Engineer: The target is a metallo-beta-lactamase domain-containing protein from Actinomycetes.

Target sequence: MLVTHLGHSCLLVEIAERRLLVDPGTFTPGFEELTDIDAVLVTHQHPDHLDQERLPYLLRRNTGARLLSDPETAAQLREHRFDVDELPSRLLWKFGDVEVRPHLGAHAVIHADMPRIGNTGLTLSAPGGMSLFHPGDALDIDPGSVDVVAVPVNAPWCAMKESVDFVRRLAPSMFIPIHDGLLAPRGRQLYVGQIDRLAGEEVSLCDLAGRGPVDLTCCRS

Starting minibinder: MDDLSEEEREARRRAIRAFARYIARELRRIIELLEAGNLRKARQLYADLRDNYALFLRDYPDFEEADEQFRRAAERFEDFIERARR

Backbone model:
């Protein structure tokens, strides 16, 4: 499993000869220039996870790529004339040997006076390989046993202690910091460092920011 | 309870309709790729559609009565399979 952190919550996951792009949002530079994309997966409708202005350029470069999202985001995208498929909670999706398992839920509470929108967490796996869980912006999903978790490290809806509790509850072999787009470098170092210190002794940090494509089997030895 | 059962029924109908749209859309894409001479990509999408269709039938075995749009999409896909065997 080869993973590139393109910024914020955007991951390019290369697994079993397929290329899956998760959450190409407004804080992610350059995603519209990618090629050979098999699927674009969107966890929820917020602009920092879905850049509708650049998405058409990506899709024109990647004819045959499928666009998949949670039901609420799919309805919005259809109104804007995108061809989009819905990720229902009980359907396993396949792209060759790649399995995509959606976990439908709701976005984390931002404030009691704001309605919660839908959010789909995603487990990506293939036979004999590692599994990766991307939660979107929901820290209450139970994906079952997974090898790697993408962990939102900072958001208006999230205290650092909630990121720590999330990674501890899932107890993966490693975690990838995501949702870092609002942090200056010093703030990022603080949040990632503290979450790593508190994640648990058996949980390794795999920080992919600025590293390009990384083979996750080599990220921890 | 009937309320929980009705919520589950609505979720199933929604999933069935979403999958019917997927079948129809993907068949259109496969045909367009074939017409453009991109056989490799067309075969890839066909194999994925076949696999996802089998998974859907396994997970939603009672769908036949739920949606006319799904029945039409499924018939088109079955006709496409029959033609592809030639």
């Amino acid at each position: 499993m080869l993973v590139t952190h393109l910024g914020h919550s955007c991951l390019l996951v290369e697994i079993a000869e397929r290329r899956l792009l998760v959450d190409p949002g407004t804080f992610t530079p350059g995603f519209e220039e990618l090629t050979d994309i098999d699927a674009v997966l969107v966890t929820h409708q917020h602009p920092d996870h879905l850049d509708q202005e650049r998405l058409p350029y990506l899709l024109r470069r990647n004819t045959g790529a499928r666009l998949l999202s949670d039901p609420e985001t799919a309805a919005q995208l259809r109104e804007h004339r995108f061809d989009v498929d819905e990720l229902p909670s009980r359907l396993l999706w396949k792209f060759g040997d790649v399995e995509v398992r959606p976990h439908l839920g709701a976005h984390a509470v931002i404030h009691a006076d704001m309605p919660r929108i839908g959010n789909t967490g995603l487990t990506l796996s293939a036979p004999g390989g590692m599994s990766l869980f991307h939660p979107g912006d929901a820290l209450d999903i139970d994906p079952g046993s997974v090898d790697v978790v993408a962990v939102p490290v900072n958001a208006p809806w999230c205290a650092m202690k909630e990121s720590v509790d999330f990674v501890r509850r899932l107890a993966p072999s490693m975690f990838i910091p995501i949702h870092d787009g609002l942090l200056a470098p010093r703030g990022r170092q603080l949040y990632v460092g503290q979450i790593d210190r508190l994640a648990g002794e058996e949980v390794s940090l795999c920080d992919l920011a600025g590293r390009g494509p990384v083979d996750l089997t080599c990220c921890r030895s | 309870m009937d309320d929980l059962s009705e919520e589950e029924r609505e979720a199933r109908r929604r999933a069935i309709r979403a999958f019917a749209r997927y079948i129809a859309r993907e068949l259109r894409r496969i045909i367009e790729l074939l017409e453009a001479g991109n056989l490799r990509k067309a075969r890839q999408l066909y194999a994925d559609l076949r696999d996802n269709y089998a998974l859907f039938l396994r997970d939603y075995p009672d769908f036949e009565e739920a949606d006319e749009q799904f029945r039409r999409a499924a018939e088109r896909f079955e006709d496409f399979i029959e033609r592809a065997r030639r």

Analyst: Every structure and binding outcome here is a prediction, with no experimental measurement behind it.

Engineer: If we introduce R14M and Y22F into the binder, should we expect it to improve?

Analyst: No, expect a decline. In helix 1, Arg14 grazes target Pro71 and Glu86, while Met14 finds no lasting partner. Phe22 keeps the tyrosine's contacts with target Arg66, Asp85 and Trp93. The missing hydroxyl may matter beside those charges, but neither swap is isolated.

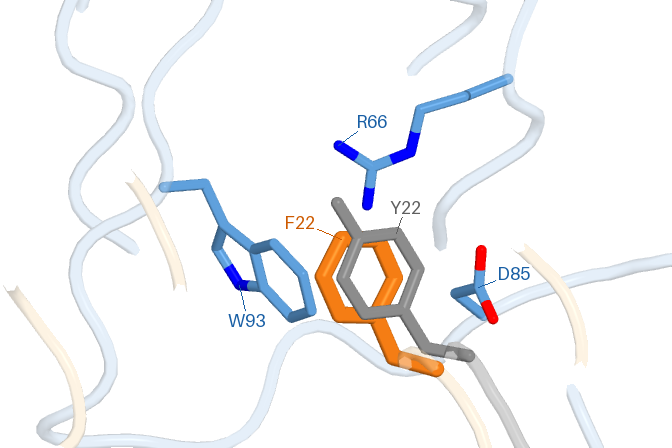
Y22F is shown with target Arg66, Asp85 and Trp93, the old side chain in gray, the new in orange and target residues in blue. Throughout, dashed lines are the polar contacts of just the one model drawn; the text counts only contacts that most of the models share.

Engineer: Is the mutant with R21F, D48L and F56K predicted to bind less well than the incumbent, our best design so far?

Analyst: Yes, much weaker binding is predicted, and the mutant cannot be placed reliably. It gives up Arg21's salt bridge to target Glu86 and Phe56's contact with target Leu91. Leucine also cannot replace the charge of Asp48, in helix 2, which pairs with target Arg18.

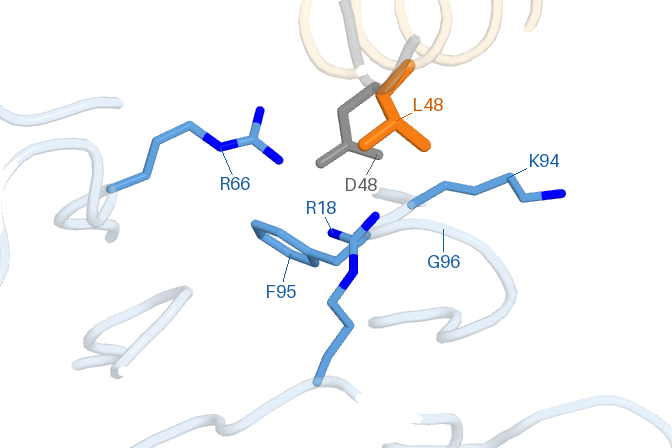
D48L is laid onto the earlier design's pose beside target Arg18, Lys94, Phe95 and Gly96.

Engineer: Is the mutant with F19H, N52R and Y60F predicted to be worse?

Analyst: Yes, far worse, with no trustworthy placement. In the incumbent, Phe19 and Tyr60 touch target Leu91, Phe19 and Asn52 meet target Trp93, and Asn52 hydrogen-bonds to the target's Lys94 backbone. A more polar ring at 19 or a long cation at 52 may suit that patch poorly.

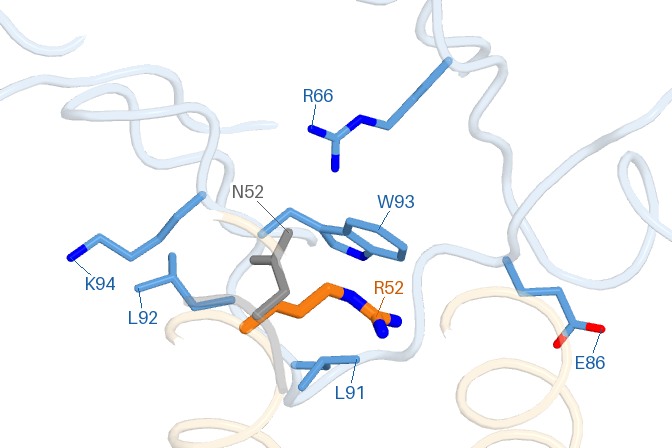
N52R is shown with target Leu91, Leu92, Trp93 and Lys94.

Engineer: With R21G and L45N, should we expect improvement?

Analyst: Yes, a large improvement is expected, and this becomes the incumbent. Gly21 gives up the salt bridge to target Glu86 but removes a positive charge near target Arg78. In helix 2, Leu45 only brushes target Gly64, whereas Asn45 hydrogen-bonds to its backbone. Binder Arg29 also gains a salt bridge to target Asp85, and Leu33 settles against target Thr63 and Gly64. Either swap could be responsible.

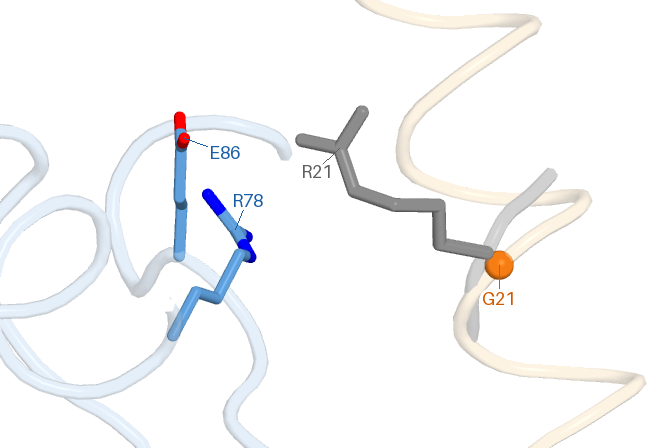
R21G is shown with target Arg78 and Glu86.

Engineer: Would one anticipate a drop in predicted binding from Q44F and D48A?

Analyst: Yes, a large drop is predicted, and the model finds no dependable arrangement. Gln44 hydrogen-bonds to target Asp38, while Asp48 pairs with target Arg18 and bonds to the Gly96 backbone. Nonpolar side chains can do none of this, which plausibly explains the drop.

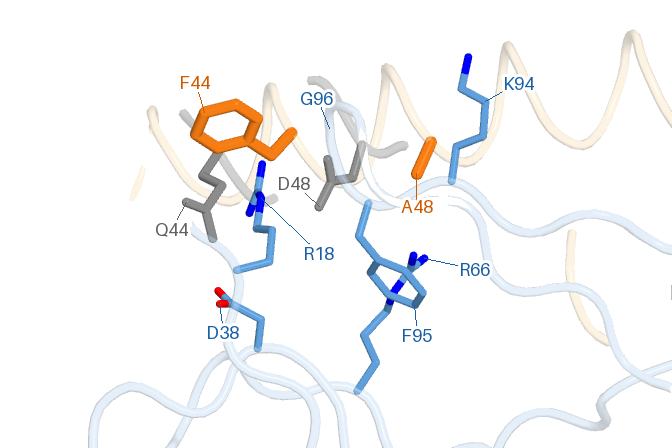
Q44F and D48A are shown with target Arg18, Asp38, Phe95 and Gly96.

Engineer: Is the L33E, F56S mutant predicted to be worse?

Analyst: No, they're comparable, so the incumbent stays. Glu33 trades contact with target Thr63 and Gly64 for a salt bridge to target Arg66, perhaps an even exchange. Phe56 has no persistent contact in this incumbent, and Ser56 merely skims target Leu91.

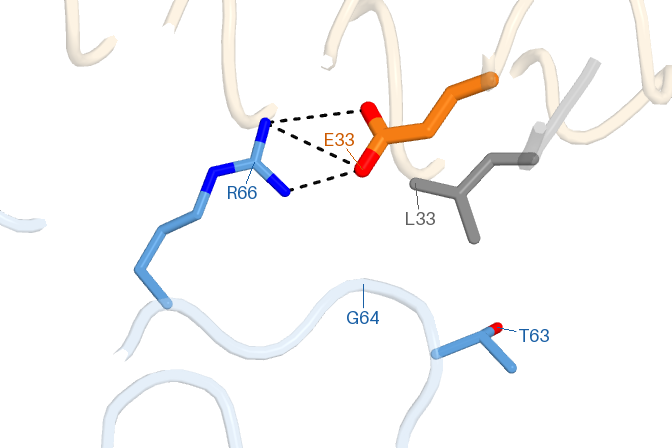
L33E is shown with target Thr63, Gly64 and Arg66.

Engineer: If we introduce R14M, L27T and F77L, should the binder improve?

Analyst: Yes, improvement is expected, and all three swaps carry forward. Arg14 hardly reaches target Glu86, but Met14 now rests against target Pro71 and Pro88, whose rings suit a flexible, nonpolar chain. Positions 27 and 77 stay off the target. Methionine found no such partners in the first mutant, so any benefit seems to depend on context.

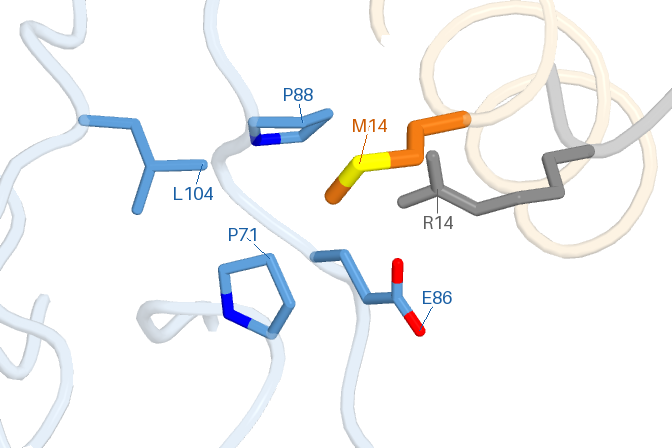
R14M is shown with target Pro71, Glu86 and Pro88.

Engineer: Would E26Y, Q44E and L55W be expected to weaken binding?

Analyst: Yes, a large loss is expected. Tyr26 still meets target Arg66, and Trp55 still meets target Leu92 and Lys94. Glu44, however, replaces a hydrogen bond to target Asp38 with a neighbouring negative charge. Repulsion or the added bulk may shift the binder, as Phe19 loses target Trp93.

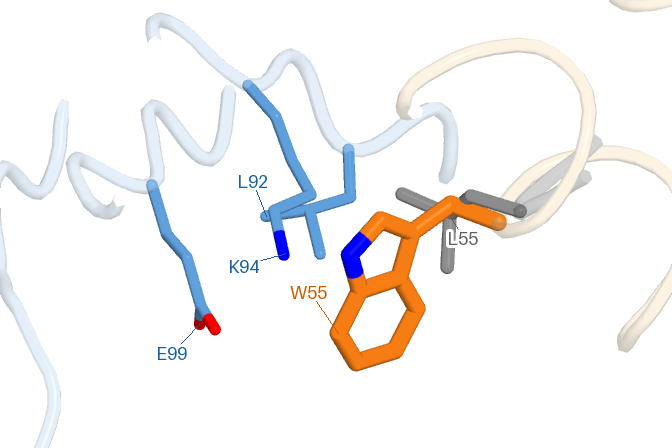
L55W is shown with target Leu92, Lys94 and Glu99.

Engineer: Is the L33V, Q44M mutant worse in the predictions?

Analyst: No, they're comparable, and we keep the incumbent. The shorter Val33 retains target Thr63 but loses Gly64. Met44 still lies along target Arg18 without the hydrogen bond to Asp38, which suggests that bond is dispensable.

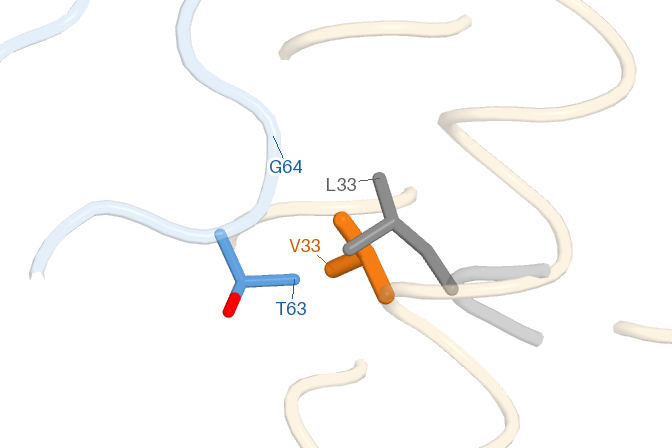
L33V is shown with target Thr63 and Gly64.

Engineer: Should we expect improvement from A18D, R28K and R29K?

Analyst: No, expect a steep decline. Ala18 sits against target Pro88, whereas Asp18 brings a negative charge near target Glu86. Arg28 pairs with target Asp83, and Arg29 with Asp83 and Asp85. The lysines keep the charge but lose these bridges, perhaps for want of arginine's reach and broad hydrogen-bonding tip.

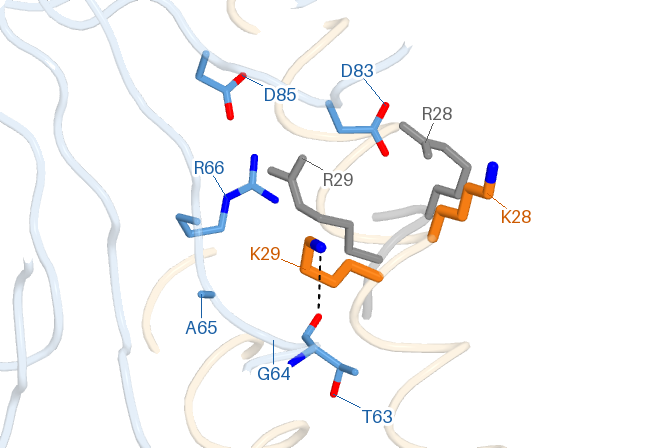
R28K and R29K are shown with target Gly64, Arg66, Asp83 and Asp85.

Engineer: Would the mutant with Y60H, A66I and F80K be expected to bind less well?

Analyst: No, better binding is expected, making this the incumbent. In the binder's loop, Tyr60 only grazes target Arg90, while the smaller His60 hydrogen-bonds to its backbone. Binder Ala15 gains contact with target Arg90, and Asp51 with target Lys94. Ile66 and Lys80, in helix 3, stay off the target but could contribute through the fold.

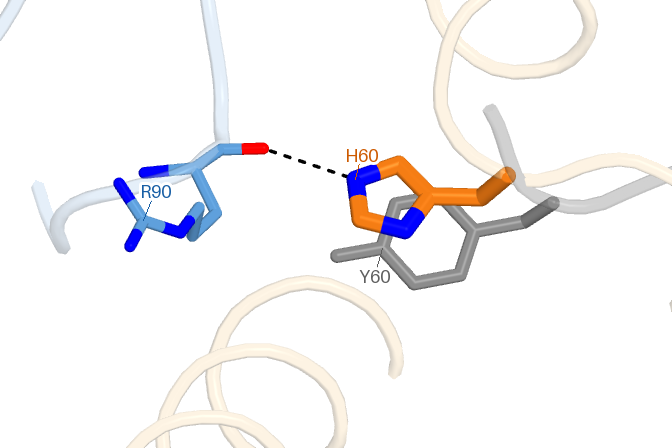
Y60H is shown with target Arg90.

Engineer: Is the R28K, L33Y mutant predicted to be worse?

Analyst: Yes, far worse. Lys28 again fails to keep the bridge to target Asp83, and Tyr33 only skims target Thr63 and Gly64, where leucine sits snugly. Binder Arg25 also loses packing with target Asp83 and Val84, suggesting this stretch of helix 1 loosens.

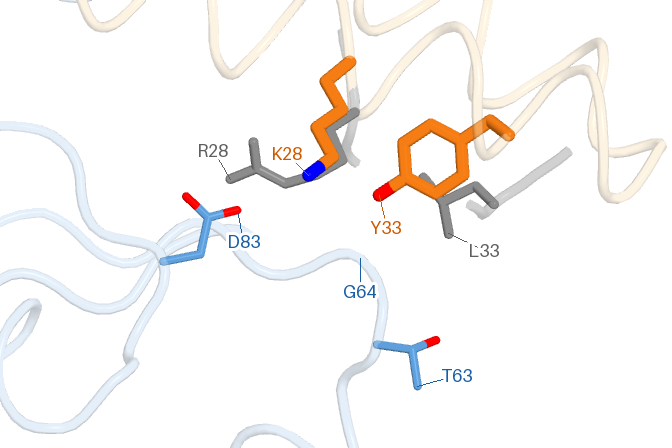
L33Y and R28K are shown with target Thr63, Gly64 and Asp83.

Engineer: If we introduce Y22L and R28L, should we expect a gain?

Analyst: No, expect a decline. Leu22 keeps target Trp93 but no longer spans to Arg66 and Asp85 as the aromatic ring does. Uncharged Leu28 loses the bridge to target Asp83, and binder Met14 leaves both target prolines.

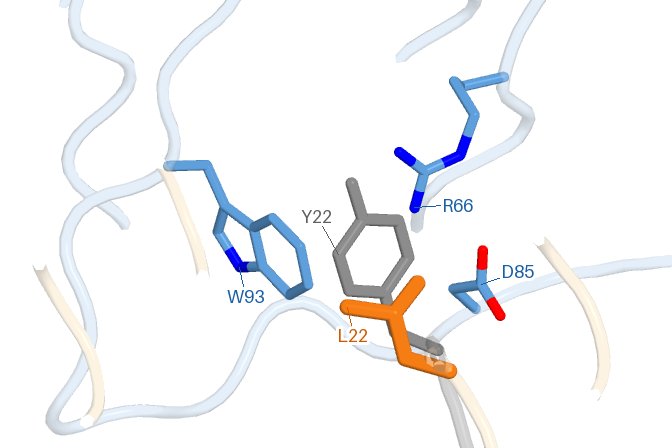
Y22L is shown with target Arg66, Asp85 and Trp93.

Engineer: Would one anticipate lower predicted affinity with E8W and R29W?

Analyst: Yes, much weaker binding is predicted. Trp8 just brushes target Arg90, with which Glu8 forms a salt bridge. Trp29 lies against target Thr63, abandoning Asp83 and Asp85. The rings apparently cannot make up for charge pairing at these sites.

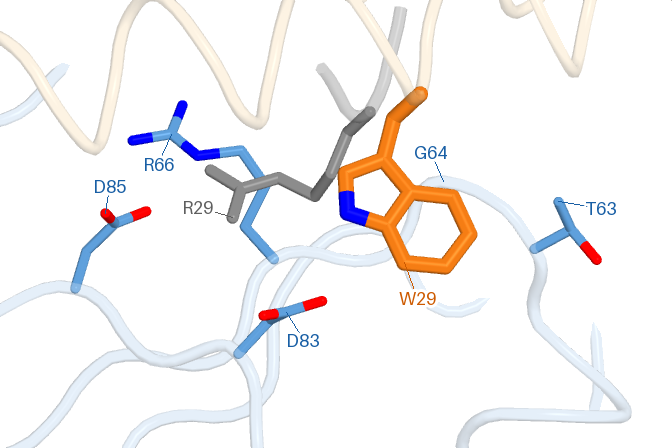
R29W is shown with target Thr63, Arg66, Asp83 and Asp85.

Engineer: Is the F19L, D48N mutant predicted to bind worse?

Analyst: Yes, worse. The smaller Leu19 loses target Leu91 and Trp93. Asn48 keeps the hydrogen bond to the target's Gly96 backbone, but loses the Arg18 salt bridge and the Phe95 contact. Charge probably matters at 48, though the lost ring could also explain the result.

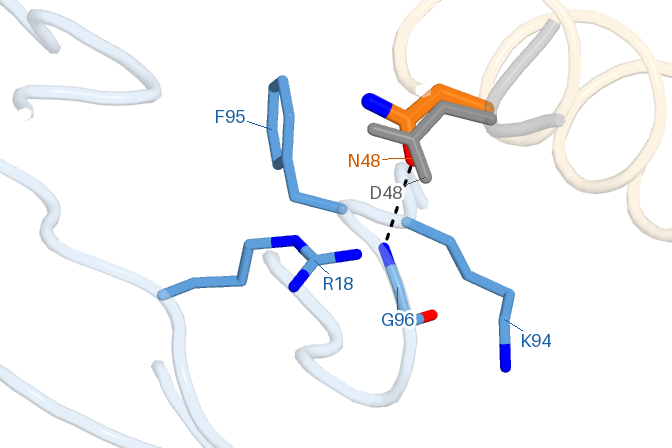
D48N is shown with target Arg18, Phe95 and Gly96.

Engineer: With E8D and A18N, should we expect the binder to improve?

Analyst: No, expect a decline. Asp8 seems too short to reach target Arg90. Asn18 touches target Ser89 in place of Pro88, and binder Met14 loses both prolines, so a larger polar residue at 18 may disturb that packing.

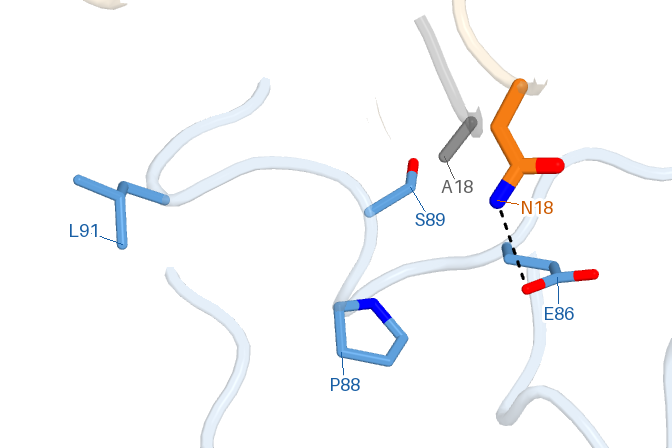
A18N is shown with target Glu86, Pro88 and Ser89.

Engineer: Would the G21A, Y22F mutant be expected to bind less well?

Analyst: Yes, a large loss is predicted. Ala21 lacks glycine's faint touch on target Asp85, while Phe22 keeps the tyrosine's partners and adds target Arg90. Those local changes hardly explain the drop. Farther away, Glu8 loses target Arg90 and Met14 the prolines, hinting that helix 1 shifts.

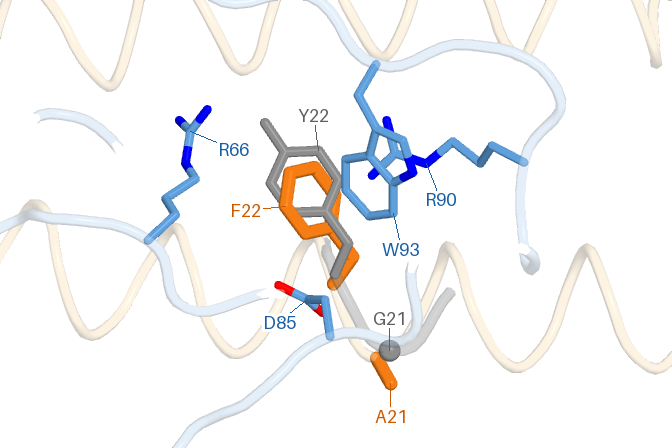
Y22F and G21A are shown with target Arg66, Asp85, Arg90 and Trp93.

Engineer: Which design comes out best overall?

Analyst: The incumbent carrying R14M, R21G, L27T, L45N, Y60H, A66I, F77L and F80K. It is predicted to bind far better than the start, with a confidently modelled interface.

Final sequence: MDDLSEEEREARRMAIRAFAGYIARETRRIIELLEAGNLRKARQNYADLRDNYALFLRDHPDFEEIDEQFRRAAERLEDKIERARR

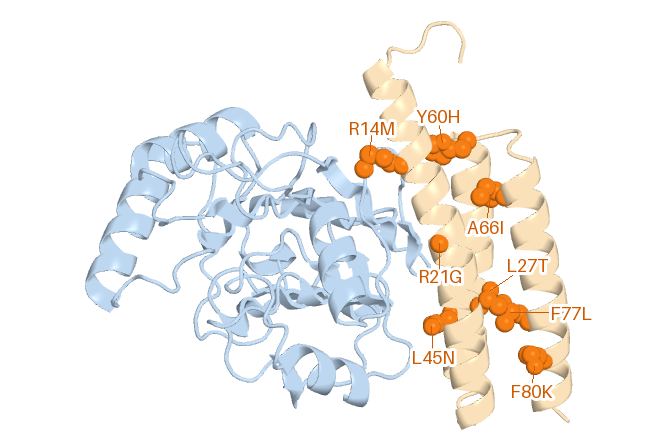
The final complex shows the target in pale blue, the binder in pale orange and side chains that differ from the start as orange spheres.

Engineer: What does this target want from a binder?

Analyst: Since the swaps come in groups, preferences at single positions are inferences. On helix 1, the predictions favor arginines at 25, 28 and 29 facing target Asp83 and Asp85, and Glu8 reaching target Arg90. They favor Met14 and a small Ala18 against the target's prolines, Phe19 and Tyr22 around target Trp93, and glycine at 21.

On helix 2, they favor an acidic Asp48 opposite target Arg18. Polar Asn45 and Asn52, with His60 in the loop, bond to the target's backbone at Gly64, Lys94 and Arg90 respectively. Positions 33, 44 and 56 tolerate some change.

The predictions argue against replacing Arg28 or Arg29, even with lysine, neutralizing Asp48, or altering the rings at 19 and 22. They also disfavor acids at 18 or 44, beside target Glu86 and Asp38, and every mutant adding a bulky aromatic at the interface is predicted to bind much worse.